The target was the Bacteriophage T5 Orf172 DNA-binding domain-containing protein from Pseudomonas.

Target sequence: MPSWRRIGTLYVLSTGLYTADQVEIVKIGITTGPVDKRITQLYTTGVPFRFTVVSQLETTNYSKLEQALHCLLDRYRINKSREFFTAHCLKFLPDLIAIHRQIEEM

Starting minibinder sequence: MRKRIIKYIALSAFLLKAKGIDIDLPKVFAVLLSAKGIDLSEEELSEEFEEAYRDYLEMSSPEEIEAFLDEDEEDPGFAEVLRRILRDR

Predicted complex (target, then binder):
């Protein structure tokens, strides 16, 4: 099978870190491997807490989903070079994920 | 199928906007639709959304929007997702 047909997983991770305004910082990304393996890779010397899974979604269209998430989430991004966001985006992210799943099933 | 998908996407955009989501929804949905093989530009989607937005403002009561959703039996899963979003407003 061509690699573009591989299943990717969108993940949302709780970091245990908070902004000065007491808003949780979450990590949102896509991986083609197990999410737990990704969490282990992220748990390096500079990271004070092991991240935990808030939610995850498997999809074959992960490149397009990642593009859409970039458009949606950029205003919540803490550092433009990093995939960390304020948890405000979680107000609508589950709705967008549910809509995306229905588009895939049409 | 194209008309039906545009109907659901436009209502999705309306409901998300009604929840106070201040993002470029035509751009987001153009990307998601391209994964399904439906090529609509941001401009085309923006036009569809503005037209639908005027229509949905006329149906601003939840009962009217739910009746609109209940008319479509071919995509009951999508309709149920939109009903949930509508109720969470």
């Amino acid at each position: 099978m061509p690699s573009w047909r591989r299943i990717g997983t969108l993940y949302v991770l709780s970091t245990g870190l908070y902004t000065a305004d007491q808003v949780e910082i979450v990590k949102i990304g896509i991986t083609t491997g197990p999410v737990d393996k990704r969490i282990t890779q992220l748990y390096t010397t500079g990271v004070p807490f092991r991240f935990t899974v808030v939610s995850q979604l498997e999809t074959t269209n992960y490149s397009k989903l990642e593009q859409a998430l970039h458009c949606l989430l950029d205003r919540y991004r803490i550092n433009k070079s990093r995939e960390f966001f304020t948890a405000h985006c979680l107000k609508f992210l589950p709705d967008l994920i549910a809509i995306h799943r229905q588009i895939e099933e049409m | 199928m194209r008309k039906r998908i545009i109907k659901y996407i436009a209502l999705s955009a309306f409901l998300l906007k009604a929840k106070g989501i201040d993002i470029d929804l035509p751009k987001v949905f153009a990307v998601l639709l391209s994964a399904k093989g439906i090529d609509l530009s941001e401009e085309e989607l923006s036009e569809e959304f503005e037209e639908a937005y005027r229509d949905y403002l006329e149906m601003s009561s939840p009962e009217e929007i739910e009746a609109f959703l209940d008319e479509d039996e071919e995509d009951p899963g999508f309709a149920e997702v939109l009903r949930r979003i509508l109720r969470d407003r």

All structures and binding effects described here were computed, and none was measured.

The first variant, L32F with F78L, was predicted to strengthen binding greatly. In binder helix 2, L32 had rested against target L65, A68, H100 and I103, whereas F32 met L72, I99 and I103. In helix 5, L78 kept the backbone hydrogen bond to target Q102 but gave up I103. The ring at 32 may have suited this hydrophobic patch better, though neither swap was isolated. The variant became the parent sequence.

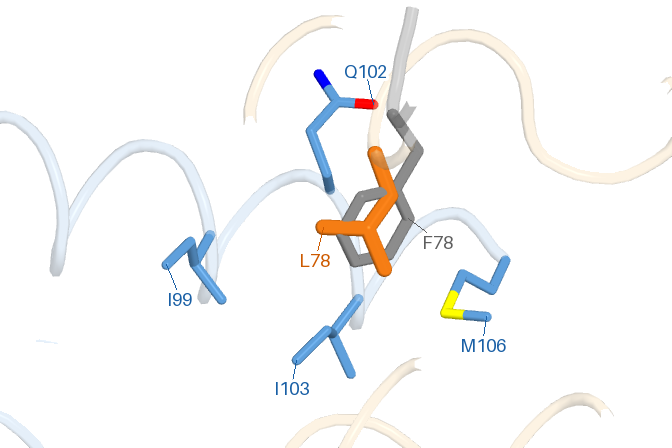
F78L beside target I99, Q102, I103 and M106, with the old side chain gray, the new one orange and target residues blue. Here and below, any dashes link polar atoms that lie close in one sampled model; some don't hold up in repeat predictions, and the text doesn't count them.

I21F, L78I and A79V together were favored by the calculation. Binder loop residue I21 had reached target F92 and L96; F21 added L72, L73 and Y76, plausibly filling a nonpolar, partly aromatic pocket. I78 traded target M106 for I103, and position 79 stayed off the interface. Binder K19 also gained a backbone hydrogen bond to target K91. All three swaps were carried forward.

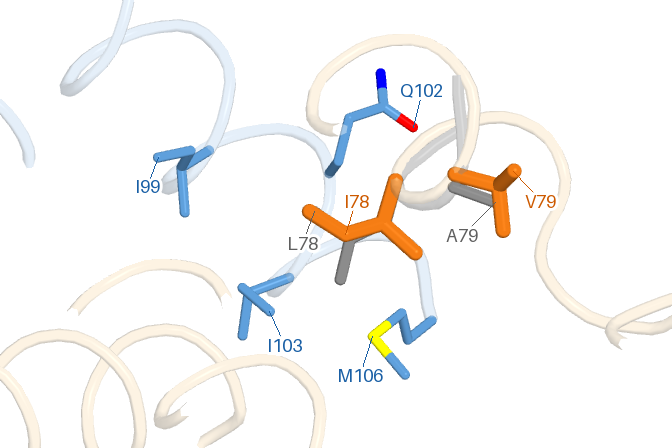
L78I and A79V, shown with target I99, Q102, I103 and M106.

K36W with G77Q was far inferior by the score. In binder helix 2, W36 added contact with target H100 but lost the lysine's hydrogen bond to the M106 backbone. Q77 formed one with target Q102, while binder K19 let go of target K91. The lost bonds may have outweighed the gains, and the parent sequence stood.

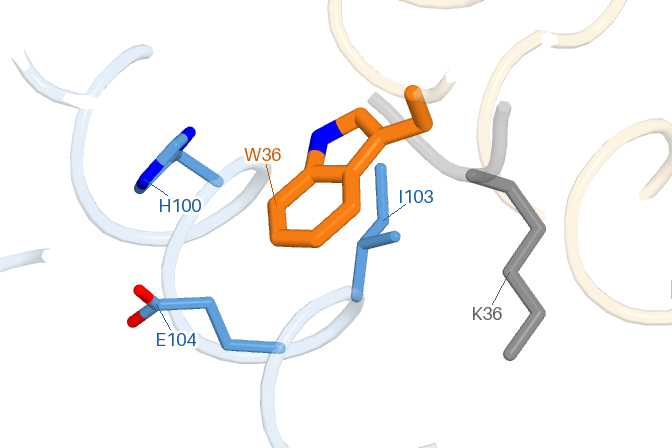
K36W near target H100, I103 and E104, with the old binder laid onto the new pose.

The calculation strongly disfavored F21R with A35V. R21 held none of the ring's contacts in the target pocket, and binder K19 lost target K91 and F92. V35, in helix 2, extended from target H100 to I103 and E104, apparently too little to offset exchanging a well-packed ring for a charged side chain.

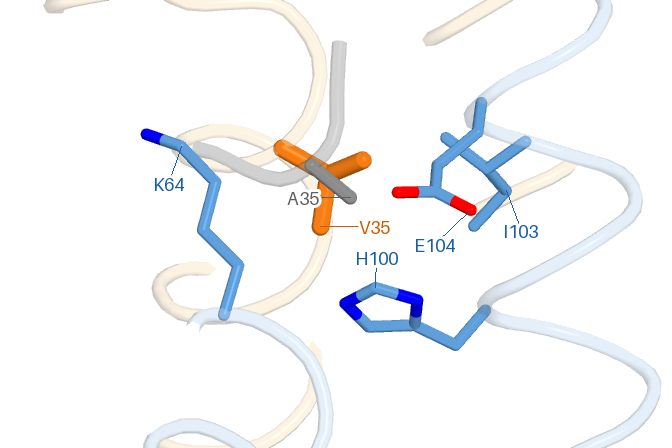
A35V among target K64, H100, I103 and E104.

A variant carrying R4M, K19F and K36Y was predicted to be very harmful. It could not be placed reliably on the target, so its contacts were unknown. Binder R4 had only grazed target M106, but K19 had formed a salt bridge with target D95 and K36 had bonded to the M106 backbone. Losing those lysines was a plausible cause.

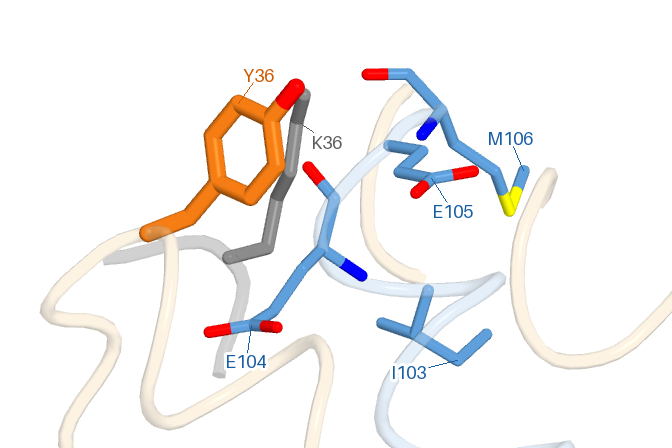
K36Y near target I103, E104, E105 and M106, with the variant laid onto the parent's pose.

Y8K, A35S and E42P were predicted to weaken binding sharply. Binder K8 still met target M106, and loop position 42 remained out of contact. A35 had sat against target H100, which the more polar S35 only brushed, and binder S34 lost its backbone hydrogen bond to target K64. Helix 2 may have loosened, although the proline could also have strained the fold.

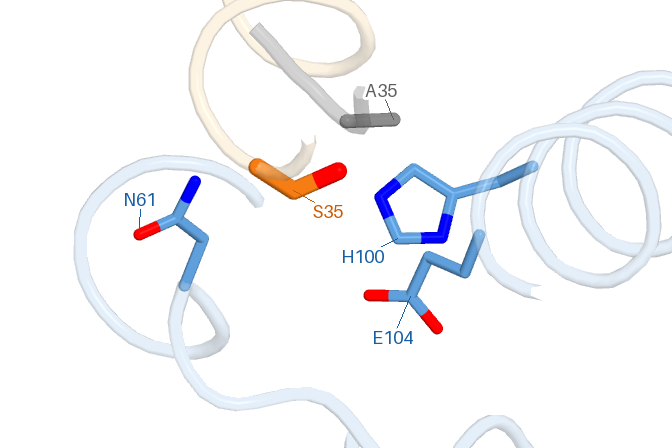
A35S near target N61, H100 and E104, with the old binder laid onto the new pose.

Next came F21G, A35V and I78F, which were inferior to the parent sequence by the score. Without a side chain, binder G21 merely skimmed target Y76 and F92. V35 added target I103 and E104, and F78 added M106, but this extra packing seemingly did not repay the emptied pocket.

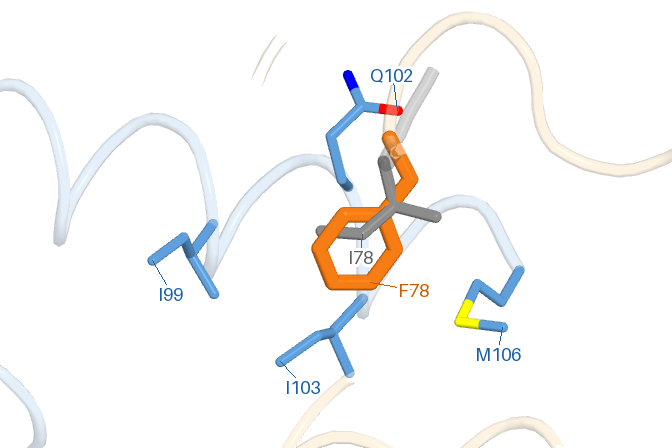
I78F against target I99, Q102, I103 and M106.

The combination of I5R, L16M and S34K was predicted to be highly deleterious. No trustworthy model of the complex emerged. In the parent, helix 1 had placed I5 against target M106 and L16 against L96 and I99, while binder S34 made a backbone hydrogen bond to target K64. New positive charges beside a methionine and a lysine may have been unwelcome.

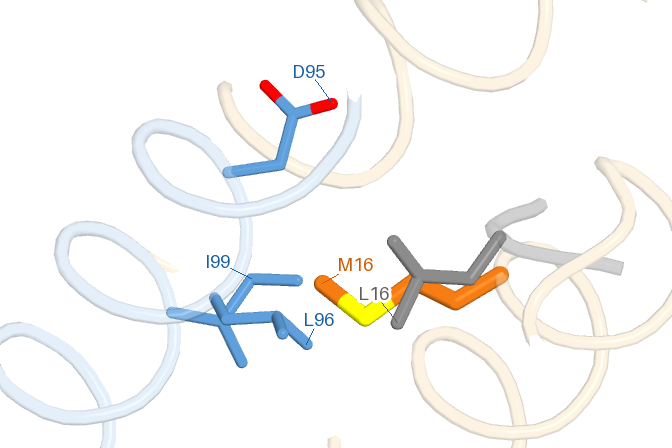
L16M near target D95, L96 and I99, with the variant laid onto the parent's pose.

The combination of V28Y, Y56F and D75N was predicted to be beneficial. In binder helix 2, Y28 lay against target L72 as valine had; loop residue N75 kept target M106; and position 56, in helix 3, made no lasting contact. Elsewhere, binder L16 gained target D95 and K19 lost target F92. These small shifts did not explain the result. All three swaps entered the parent sequence.

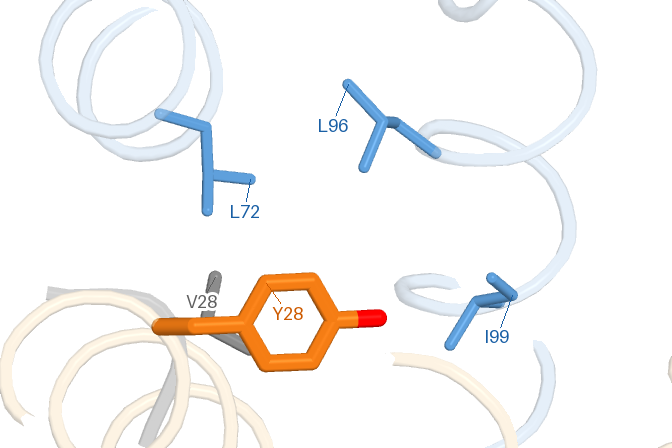
V28Y with target L72, L96 and I99.

A35V, E71S and V81A were predicted to be neutral as a set. Binder V35 again reached target I103 and E104, whereas the shortened A81 in helix 5 largely withdrew from target A98 and I99. Position 71 stayed away from the interface. Gains and losses may have cancelled, and the swaps were not kept.

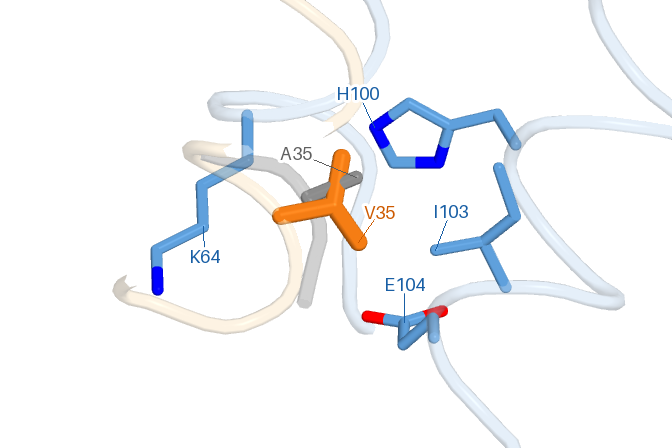
A35V beside target K64, H100, I103 and E104.

Pairing F21H with F32W was predicted to weaken binding greatly. Binder H21 hydrogen-bonded to target Y76 and still touched F92, but lost L72, L73 and L96. W32 kept the same target partners as F32. This pointed toward the polar histidine being a poor match for the pocket's leucines, without clearing the bulkier tryptophan.

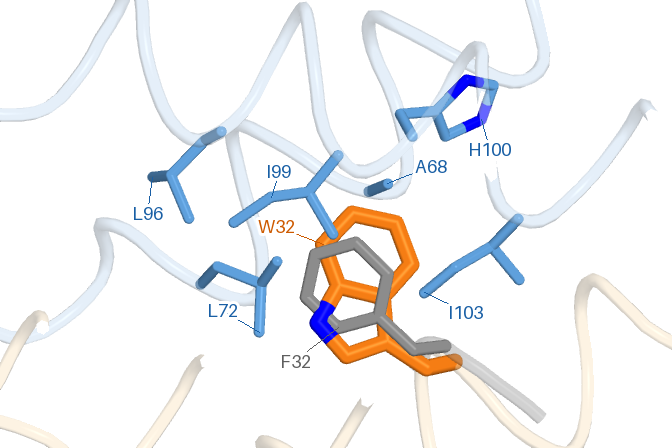
F32W among target A68, L72, L96, I99, H100 and I103.

By the score, the variant with R4K, K19Y and I78L was far inferior. Its position on the target was too uncertain to read contacts from. R4K was conservative and L78 had appeared in an earlier parent, so suspicion fell on Y19, which lacked the charge for a salt bridge to target D95.

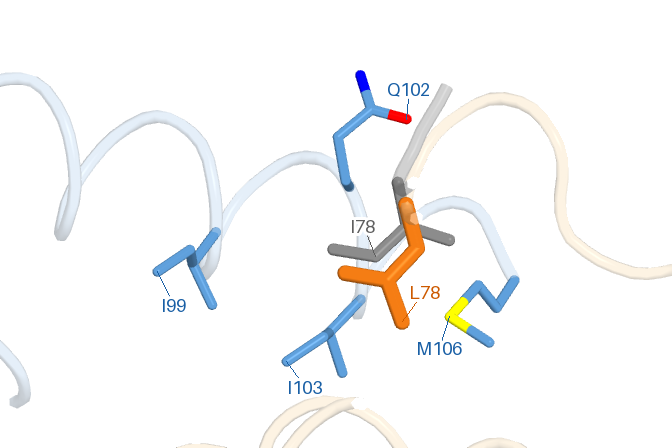
I78L with target I99, Q102, I103 and M106.

F21R, A35V and D55N were disfavored by the calculation. This time binder R21 bonded to the backbone of target K91 and leaned on F92, yet it abandoned L72, L73, Y76 and L96, the likeliest cost. V35 broadened its contacts as before, and N55 in helix 3 had no stable target partner.

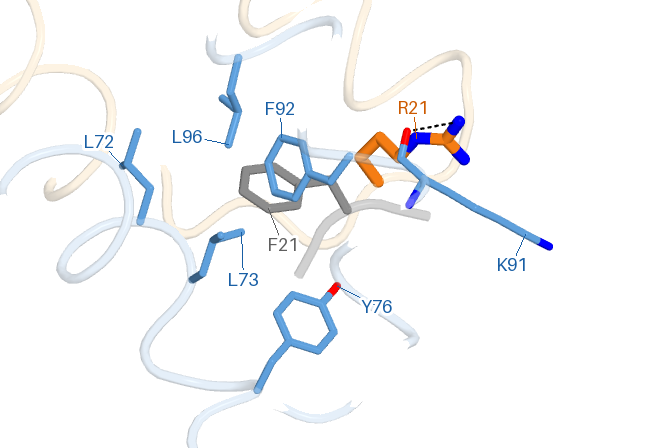
F21R among target L72, L73, Y76, K91, F92 and L96.

Swapping in S12W, F21G and I78F was predicted to be very harmful. The binder shifted on the target, G21 left the pocket nearly vacant, and position 78 lost its backbone hydrogen bond to target Q102. W12, in helix 1, met only target I99, as serine had. Its bulk may have contributed to the shift, which the earlier variant with G21 and F78 had not shown.

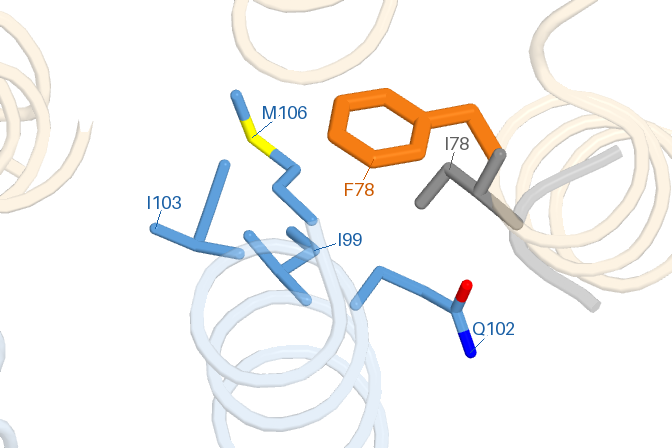
I78F beside target I99, Q102, I103 and M106.

K36M with I85H was strongly disfavored by the calculation. Binder M36 touched target I103 and E104 but dropped the hydrogen bond to the M106 backbone. In helix 5, I85 had nestled against target D95 and I99, and H85 held neither. Either loss could have mattered.

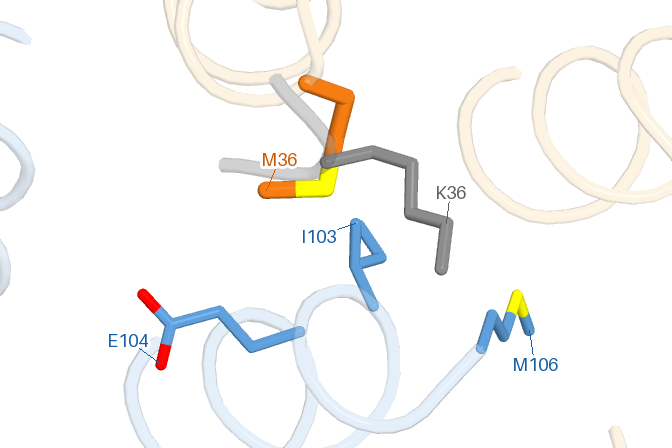
K36M near target I103, E104 and M106.

For Y8R, S12V and D24E, the prediction was much weaker binding. The longer E24 in the binder loop gained a salt bridge to target R75, and V12 stayed on target I99. However, R8 left target M106, and binder I78 lost its backbone bond to target Q102. The new ion pair apparently could not compensate.

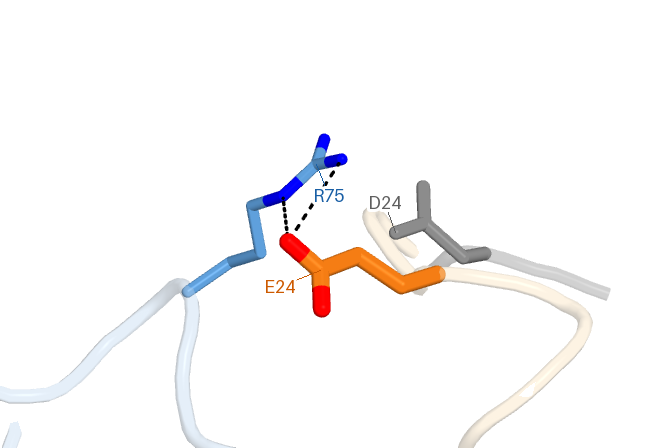
D24E next to target R75.

F32W, K36R and N75D were together predicted to be harmless, with no clear gain. Binder W32 added target I103 to L72, I99 and H100. R36 preserved the hydrogen bond to the target M106 backbone and added one to I103, while D75 still met M106. Binder S12, L16 and K27 lost some packing, perhaps offsetting these additions. The parent sequence was retained.

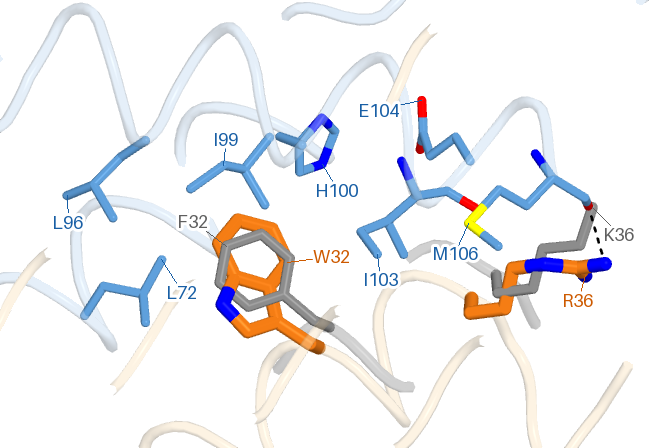
F32W and K36R with target L72, I99, H100, I103 and M106.

The best design overall carried I21F, V28Y, L32F, Y56F, D75N, F78I and A79V, and was far superior to the start by the score.

Final sequence: MRKRIIKYIALSAFLLKAKGFDIDLPKYFAVFLSAKGIDLSEEELSEEFEEAYRDFLEMSSPEEIEAFLDEDEENPGIVEVLRRILRDR

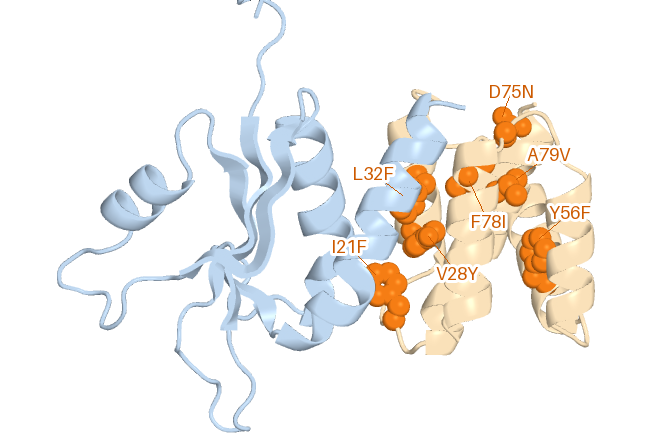
The final complex, with the target pale blue, the binder pale orange and side chains that differ from the start as orange spheres.

The predictions favored a binder that covered the target's hydrophobic helical surface and made polar contacts at its edges. Because swaps always came in groups, each preference was an inference. The clearest was phenylalanine at binder position 21, against target L72, L73, Y76, F92 and L96. An aromatic ring at 32 suited target L72, I99 and H100, with tryptophan tolerated in one of two variants. Binder L16, Y28, V31, I78, V81 and I85 extended the packing, and alanine sufficed at 35.

At the edges, the predictions favored lysine at binder position 19 for target D95, and lysine or arginine at 36 for the M106 backbone. The final model also paired binder D22, K27 and R84 with target R75, D74 and D95, respectively, and kept the backbone hydrogen bond between binder I78 and target Q102. The calculations argued against glycine, histidine or arginine at 21, aromatics at 19, and aromatics or methionine at 36. Extra contacts elsewhere did not rescue any variant that gave up those anchors.